# Designing an antibody against a DUF222 protein

The target is a DUF222 domain-containing protein from Sphingorhabdus. Its site is mainly helical and mixes small hydrophobic residues with charged ones.

Target sequence: MSPAPLTEAHQRDIACVADIAVLADAQKRGVEGGANVQQQGRRWAGIVGDRIVFETGQPRELVAFAMQEAAKASIKQGQNVTQRNVCIRQMQRELAAADAVGQPLPKPVKAR

Starting antibody Fv: VH: QVQLQESGPGLVKPSETLSLTCTVSGFLFFLNEDHWVRQAPGKGLEWLGVIDNYDRPSYNTPFTSRLTISVDTSKNQFSLKLSSVTAADTAVYYCARDQIYVIEHWGQGTLVTVSS VL: EIVLTQSPDFQSVTPKEKVTITCRASQSVSSYLHWYQQKPDQSPKLLIKHASTLESGIPSRFSGSGSGTDFTLTINSLEAEDAATYYCQQSKSYPLTFGQGTKLEIK

The predicted pose of the binder on its target:
């Protein structure tokens, strides 16, 4: 079955994952404050990646590459704090939903 | 540029626990998985395990009862503990980080000798 | 567990010669097969990823081919610094596995 292209919703989720990754790095370097998002961000990137692979059939490597490119773009262009806060709230909501199920997410299957 | 450095004791007595820490510097902005690989003197490379984006480890089969891999994201470190060691566990231990699921960045390696 | 078998185990070669190293997987790994170079007392270094993609910074004399179960690493004009042990490694499924290694020496 041929993989489907990434949707606008997928691309927005990728951009959010990337913005949070850039924030986590800035917090580690001491140039940003706030609650540390690195552990939550790592977990949420996995959830978003797995969802996109499942919905599109795209290789996991392609989705990971898209996240990496989005992070480079986020660094170059800078971030809108209001939009980043929207991303953080989305992340927290999805992590809470995953915790309510009470199971770790399945280990991602390496490449197809 | 990502750099990894192993640290820990180079000599461990039989039956004790081998404990190593890997410190990662030059942090990549994207999610990577972290691996431990070892190489007995004069032998080939042996994959021990990985820790993933969910902080969940996966171990090579012979090590499932003795091996623990964990991460401390606040220190940008991950660790290996191997319990009940014998002389067969003498090896150079490498920590490594993948880039898009391909192991790409390696530490220098640290020799751990198991001896009385 | 996917076993990777390399051939040959050892080869002594003259500079400028073409060298071919093979890796056979016990079951299909698709294109999830990577090649590493390890010089004495050094960490492994990634050469080829996904069977045929040359890693950035690796000389173009290195190339890889194959898919499924049969893979080849080629060094088209061997140089003295290429004396090393070479490993294939699969990432299709856990546990990740390496081939037993191929040691190249310069005559």
């Amino acid at each position: 079955m041929s993989p489907a292209p990434l949707t606008e919703a997928h691309q927005r989720d990728i951009a959010c994952v990337a913005d949070i990754a850039v924030l986590a790095d800035a917090q580690k370097r001491g140039v940003e404050g706030g609650a540390n998002v690195q552990q939550q961000g790592r977990r949420w990137a996995g959830i978003v990646g797995d969802r996109i692979v499942f919905e599109t059939g795209q290789p996991r490597e392609l989705v990971a590459f898209a996240m990496q490119e989005a992070a480079k773009a986020s660094i170059k262009q800078g971030q809108n704090v209001t939009q980043r806060n929207v991303c953080i709230r989305q992340m927290q909501r999805e992590l809470a939903a995953a915790d309510a199920v009470g199971q770790p997410l399945p280990k991602p299957v390496k490449a197809r | 540029q990502v750099q990894l450095q192993e640290s820990g004791p180079g000599l461990v007595k039989p039956s004790e626990t081998l404990s190593l820490t890997c410190t990662v510097s030059g942090f990549l902005f994207f999610l990577n998985e972290d691996h431990w690989v070892r190489q007995a003197p004069g032998k080939g490379l042996e994959w021990l395990g990985v820790i993933d984006n969910y902080d969940r480890p996966s171990y090579n089969t012979p090590f499932t009862s003795r091996l623990t891999i964990s991460v401390d994201t606040s220190k940008n470190q991950f660790s290996l503990k191997l319990s009940s060691v014998t002389a067969a566990d003498t090896a150079v231990y490498y920590c490594a980080r993948d880039q898009i699921y391909v192991i790409e960045h390696w530490g220098q390696g640290t020799l751990v000798t198991v001896s009385s | 567990e996917i076993v990777l078998t390399q051939s040959p185990d050892f080869q002594s070669v003259t500079p400028k010669e073409k060298v071919t190293i093979t890796c056979r997987a016990s079951q299909s790994v698709s294109s999830y097969l990577h090649w590493y170079q390890q010089k004495p007392d050094q960490s492994p270094k990634l050469l080829i990823k996904h069977a045929s993609t040359l890693e950035s910074g690796i000389p173009s004399r290195f190339s890889g081919s194959g898919s499924g179960t049969d893979f080849t690493l080629t060094i088209n004009s061997l140089e003295a610094e290429d004396a090393a042990t070479y490993y294939c490694q699969q990432s299709k499924s856990y546990p990740l596995t390496f081939g037993q290694g191929t040691k190249l020496e310069i005559k």

Every structure and effect here comes from comparing computed models, not from measurement. Binder residues are marked HC (heavy chain) or LC (light chain) and numbered sequentially along each chain; unmarked residues are the target's. Each mutant is compared with the template, the best design so far.

## 1. HC Phe29 and LC Ser91

HC Phe29 grazes Ala21 and Ala71, while LC Ser91 has no stable partner. Does changing HC phenylalanine 29 to tyrosine and LC serine 91 to leucine raise binding?

It doesn't; predicted binding falls. The mutant has no reliable pose to explain why.

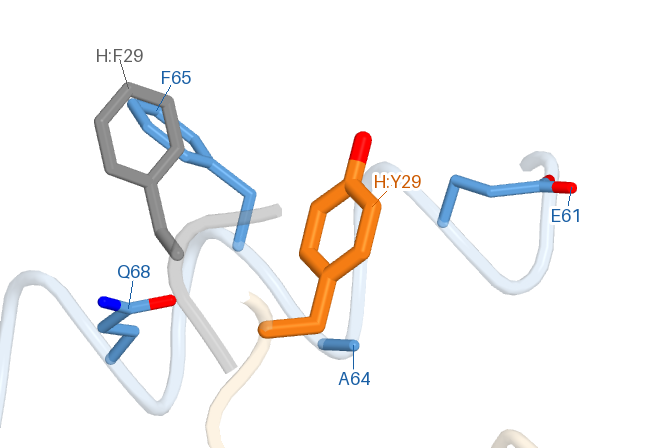
HC phenylalanine 29 to tyrosine (old side chain gray, new orange), with target Glu61, Ala64, Phe65 and Gln68 in blue. Dashes in these pictures mark polar contacts in a single prediction; the text counts only contacts that most of the models share.

## 2. HC Phe30 and HC Tyr101

HC Phe30 lies against Ala18, Met67, Gln68 and Ala71, and HC Tyr101 against Arg60, Glu61 and Lys110. What follows from changing HC phenylalanine 30 to glutamine and HC tyrosine 101 to glutamate?

Weaker engagement is predicted, and the pose is uncertain. Replacing both rings with polar groups probably sacrifices packing.

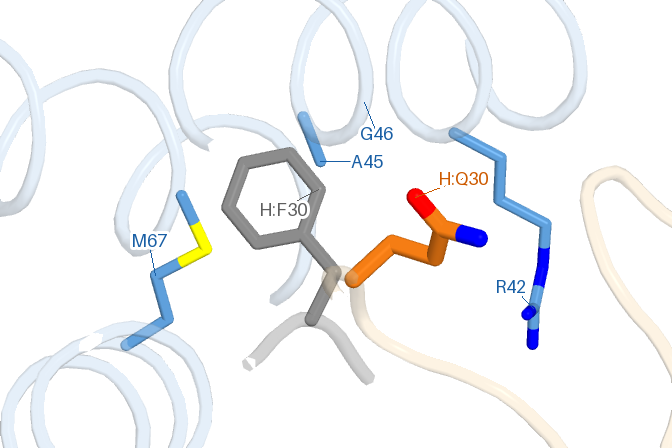
HC phenylalanine 30 to glutamine, with Arg42, Ala45 and Met67.

## 3. HC Phe30 and HC Gln99

HC Gln99 brushes Gln68, which HC Phe30 also contacts. If we change HC phenylalanine 30 to isoleucine and HC glutamine 99 to histidine, should the binder improve?

No, expect a decline. No dependable pose emerges. Isoleucine may be a poor substitute for a flat ring, though histidine could also be responsible.

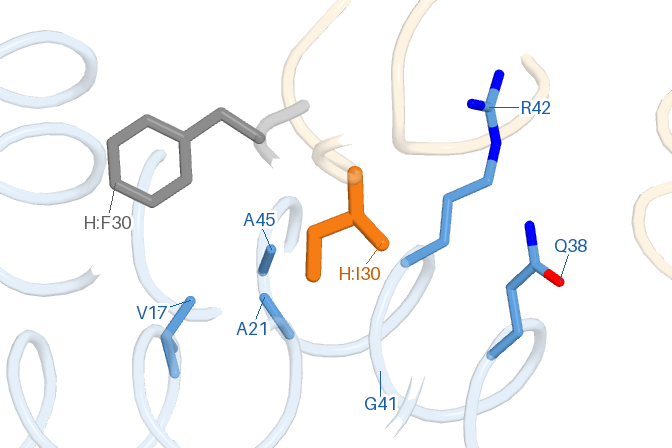
HC phenylalanine 30 to isoleucine, with Ala21, Gln38 and Arg42.

## 4. HC Asp52 and HC Arg56

HC Asp52 makes a backbone hydrogen bond to Arg42 and a salt bridge with Lys107. HC Arg56 touches Lys107 and bonds to Leu105's backbone. Does changing HC aspartate 52 to glutamate and HC arginine 56 to aspartate raise binding?

It doesn't; modelled binding drops, leaving the pose unresolved. A longer acid and a reversed charge may disrupt this loop's fit.

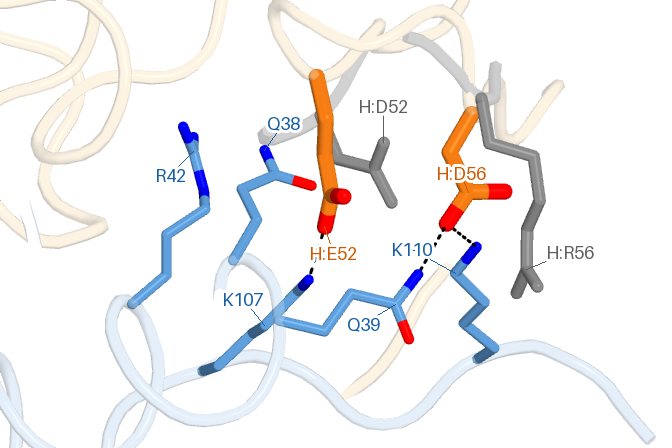
HC aspartate 52 to glutamate and HC arginine 56 to aspartate, with Arg42 and Lys107.

## 5. HC Leu31

HC Leu31, in CDR-H1, rests on Ala45. What happens to engagement on changing HC leucine 31 to glutamate?

It is predicted to strengthen, and this mutant becomes the template. The glutamate touches Ala64 and Met67 and forms a salt bridge with Arg60, a likely source of the gain. LC Tyr32 also gains a hydrogen bond to Glu61.

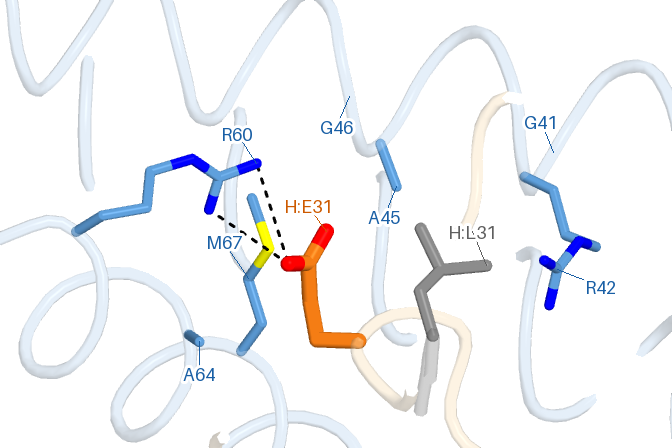
HC leucine 31 to glutamate, with Ala45, Arg60, Ala64 and Met67.

## 6. HC Tyr54 and HC Arg56

HC Tyr54 hydrogen-bonds to Asp50 and the backbone of Gly46 and Ile47; HC Arg56 bonds to Leu105's backbone. Should changing HC tyrosine 54 to glutamine and HC arginine 56 to aspartate improve the binder?

No, expect a steep decline. The binder cannot be placed confidently, perhaps because glutamine cannot reproduce the rigid ring's hydrogen-bond geometry. The charge reversal may contribute.

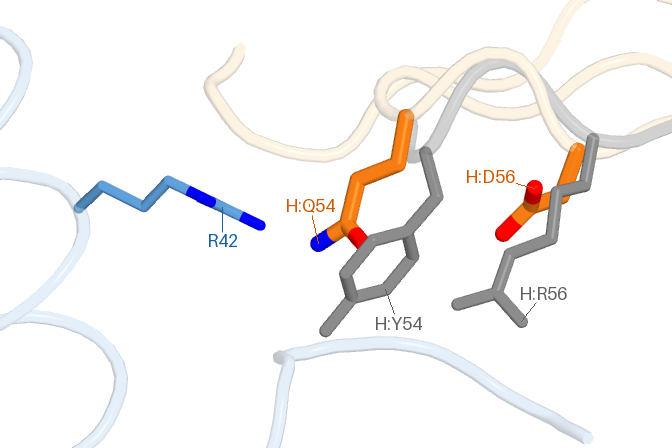
HC tyrosine 54 to glutamine and HC arginine 56 to aspartate, with Arg42.

## 7. HC Leu28

HC Leu28 only skims Asp25 and Lys28. Does changing HC leucine 28 to serine raise binding?

It doesn't; predicted binding falls sharply, and the pose is uncertain. Such light contacts do not explain the loss.

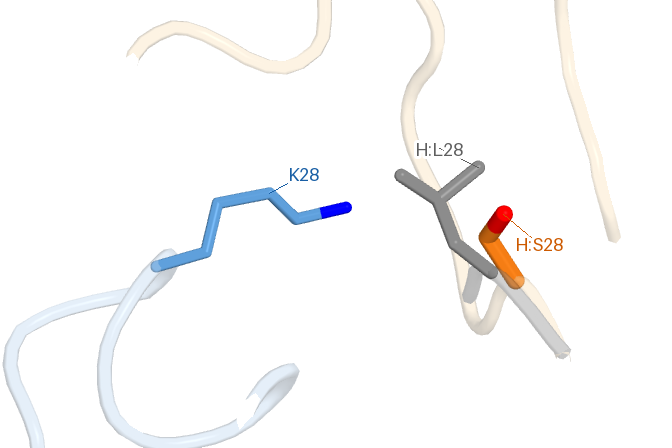
HC leucine 28 to serine, with target Lys28.

## 8. HC Glu33 and LC Glu55

Neither residue touches the target consistently. What is the consequence of changing HC glutamate 33 to histidine and LC glutamate 55 to leucine?

Stronger engagement is predicted, and both mutations join the template. HC His33 meets Val109, while LC Leu55 remains without a partner. The new packing may help, but neither mutation is tested alone.

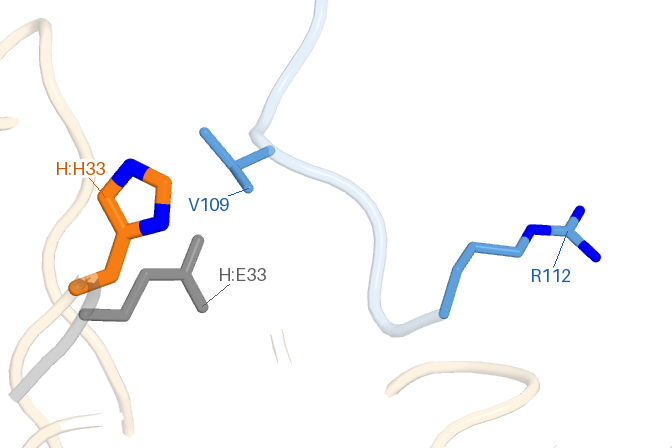
HC glutamate 33 to histidine, with Val109 and Arg112.

## 9. HC Tyr54 and LC Ser91

Besides its hydrogen bonds, HC Tyr54 presses against Arg43, Gly46, Ile47 and Leu105. LC Ser91 now shares a backbone hydrogen bond with Arg112. Should changing HC tyrosine 54 to valine and LC serine 91 to glutamate help?

No, expect a large decline, with no trustworthy pose. Valine lacks tyrosine's reach and hydroxyl, a plausible cause, though the LC mutation may matter too.

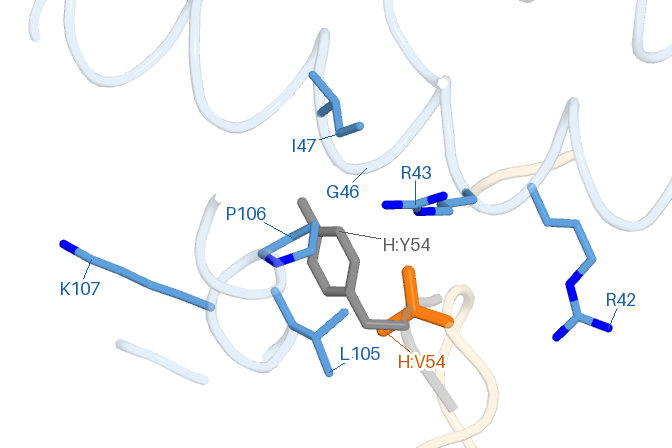
HC tyrosine 54 to valine, with Arg43, Gly46, Ile47 and Leu105.

## 10. HC Glu31 and HC Arg56

HC Glu31 pairs with Arg60, and HC Arg56 lies along Leu105 to Pro108. Does changing HC glutamate 31 to leucine and HC arginine 56 to lysine raise binding?

It does, in the prediction, and both enter the template. The leucine contacts Ala45, Ala64 and Met67, HC Phe27 gains Ala21 and Ala71, and the lysine has no lasting contact. Hydrophobic packing may offset the lost salt bridge, but since glutamate wins in mutant 5, leucine's value may depend on the other mutations.

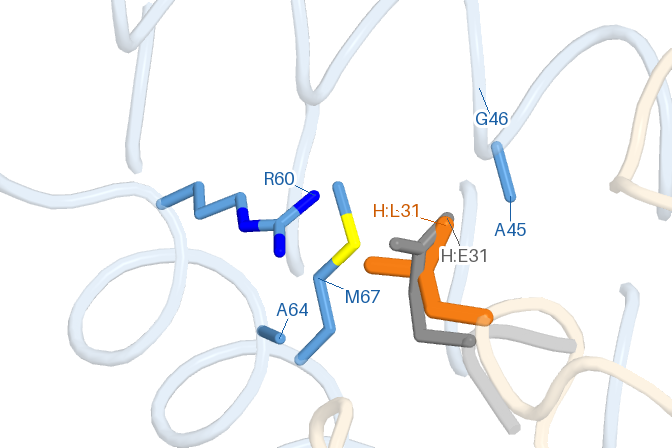
HC glutamate 31 to leucine, with Ala45, Arg60, Ala64 and Met67.

## 11. HC Gly26 and LC Ser91

HC Gly26 grazes Asp25 and Lys28; LC Ser91 again lacks a partner. What follows from changing HC glycine 26 to isoleucine and LC serine 91 to phenylalanine?

Much weaker engagement is predicted, with no settled pose. Added bulk at either position may distort a loop.

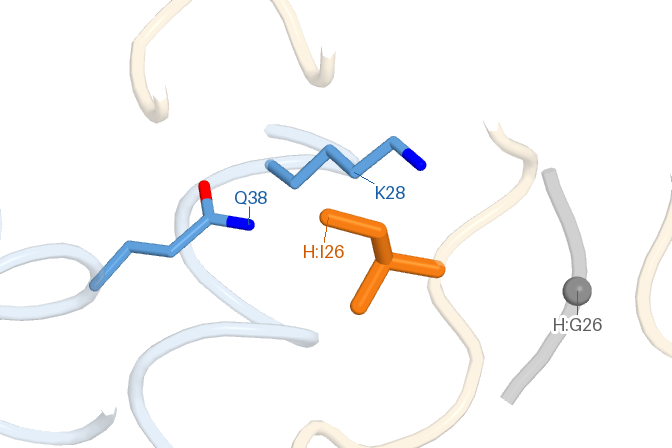
HC glycine 26 to isoleucine, with Lys28 and Gln38.

## 12. HC Leu31 and HC Asn53

HC Leu31 covers Ala45, Ala64 and Met67, and HC Asn53 hydrogen-bonds to Arg42's backbone. Should changing HC leucine 31 to phenylalanine and HC asparagine 53 to glutamine improve the binder?

No, expect a severe decline. The ring misses Met67, and glutamine touches Arg42 and Gly46 without the hydrogen bond. Both replacements may be too large for the original fit.

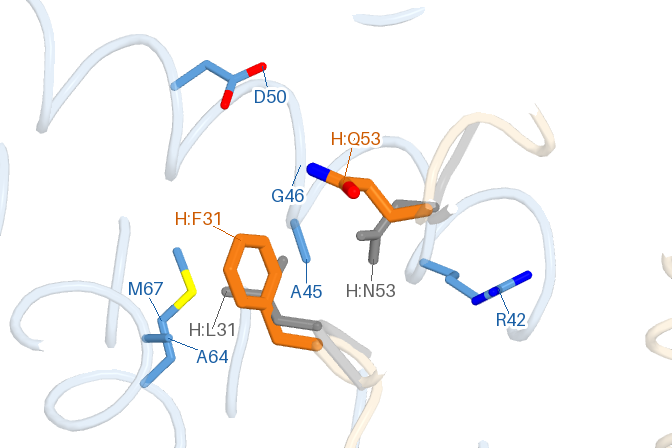
HC leucine 31 to phenylalanine and HC asparagine 53 to glutamine, with Arg42, Ala45 and Met67.

## 13. HC Tyr101 and LC Tyr32

HC Tyr101 rests against Arg60, Glu61 and Ala64, and LC Tyr32 against Glu61. Does changing HC tyrosine 101 to asparagine and LC tyrosine 32 to proline raise binding?

It doesn't; computed binding drops steeply, and placement is unreliable. Losing the aromatic cover around Glu61 is a likely reason.

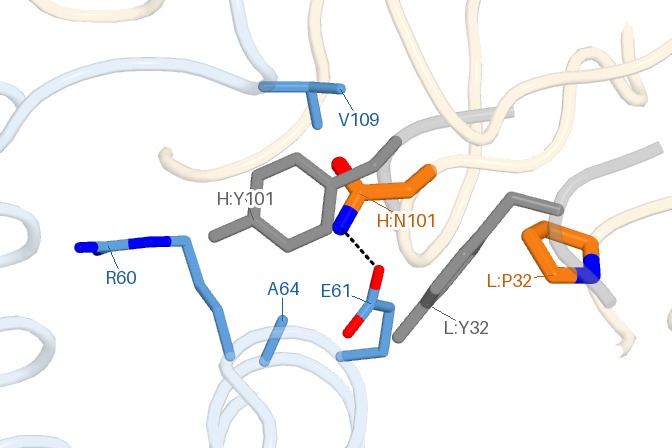
HC tyrosine 101 to asparagine and LC tyrosine 32 to proline, with Arg60, Glu61 and Ala64.

## 14. HC Leu28 and HC Gln99

HC Leu28 brushes Asp25, Lys28 and Gln38, while HC Gln99 hydrogen-bonds to Gln68. What happens on changing HC leucine 28 to serine and HC glutamine 99 to asparagine?

Engagement is predicted to strengthen, and the template takes both. Serine grazes Ala21, and asparagine keeps the Gln68 bond. Because serine alone fares badly in mutant 7, the shorter amide or the intervening mutations may make the difference; the contacts leave this open.

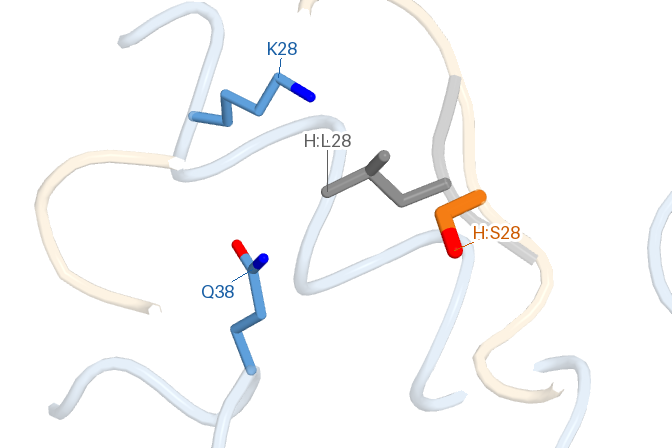
HC leucine 28 to serine, with target Lys28 and Gln38.

## 15. HC Tyr101 and LC Tyr32

HC Tyr101 still covers Arg60, Glu61 and Ala64; LC Tyr32 just reaches Glu61. Should changing HC tyrosine 101 to alanine and LC tyrosine 32 to arginine help?

No, expect a large decline. Alanine loses the ring's contacts, and arginine's new salt bridge with Glu61 apparently cannot compensate.

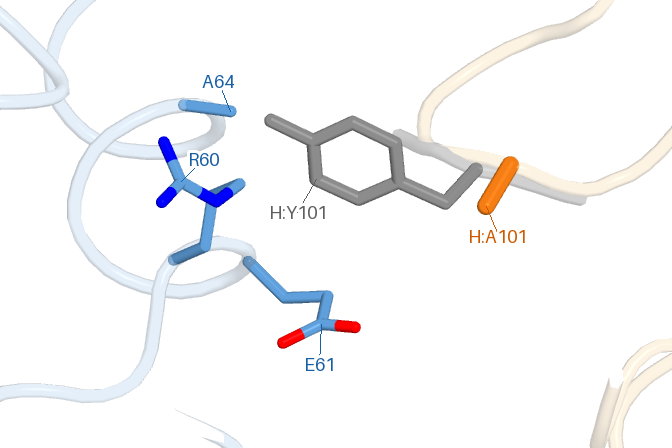
HC tyrosine 101 to alanine, with Arg60, Glu61 and Ala64.

## 16. HC Leu31 and HC Asn53

HC Leu31 spans Ala45, Ala64 and Met67, and HC Asn53 bonds to Arg42's backbone. Does changing HC leucine 31 to isoleucine and HC asparagine 53 to glutamine raise binding?

It doesn't; predicted binding falls. Isoleucine keeps only Ala45, and glutamine again loses the hydrogen bond, suggesting that branching and length matter here.

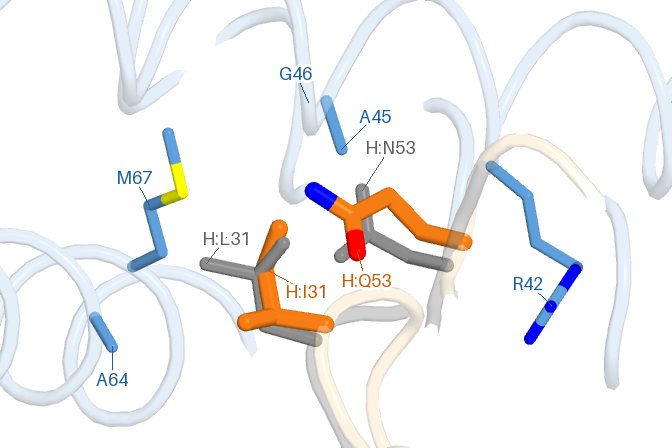
HC leucine 31 to isoleucine and HC asparagine 53 to glutamine, with Arg42, Ala45 and Ala64.

## What the predictions favor

Mutant 14 is the best overall, predicted to bind far better than the start. It differs by HC Ser28, HC His33, HC Lys56, HC Asn99 and LC Leu55.

Final sequences: VH: QVQLQESGPGLVKPSETLSLTCTVSGFSFFLNHDHWVRQAPGKGLEWLGVIDNYDKPSYNTPFTSRLTISVDTSKNQFSLKLSSVTAADTAVYYCARDNIYVIEHWGQGTLVTVSS VL: EIVLTQSPDFQSVTPKEKVTITCRASQSVSSYLHWYQQKPDQSPKLLIKHASTLLSGIPSRFSGSGSGTDFTLTINSLEAEDAATYYCQQSKSYPLTFGQGTKLEIK

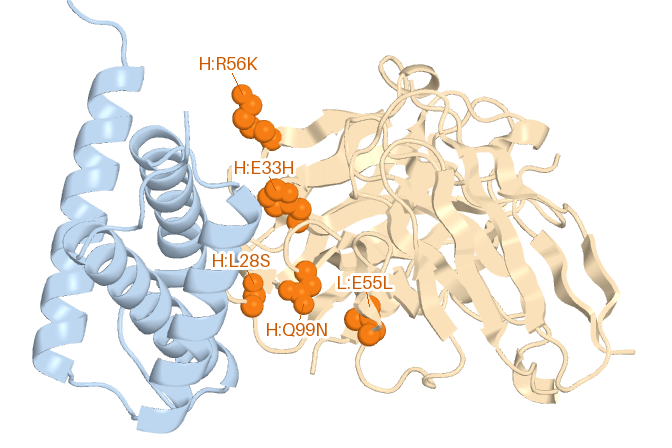
The final complex, with the target pale blue, the binder pale orange and side chains that differ from the start as orange spheres.

The predictions favor an interface carried by the heavy chain. In CDR-H1, aromatic HC Phe27 covers Ala21, Val22, Ala71 and Ile75, while HC Phe30 now sits among Ile20, Ala24, Gly41 and Ala45. HC position 31 suits leucine or glutamate, depending on context; both reach Ala64 and Met67.

CDR-H2 favors well-placed polar groups: HC Asp52, HC Asn53 and HC Asp55 around Arg42, and HC Tyr54 bonding to Asp50 and the nearby backbone. CDR-H3 offers the amide of HC Asn99 to Gln68, with hydrophobic HC Ile100 and aromatic HC Tyr101 against Glu61 and Ala64.

The models disfavor removing the rings at HC positions 30, 54 and 101, lengthening HC Asp52 or HC Asn53, placing aspartate at HC position 56, and enlarging HC Gly26 or LC Ser91. These cautions all come from paired mutations, so each position's share remains uncertain.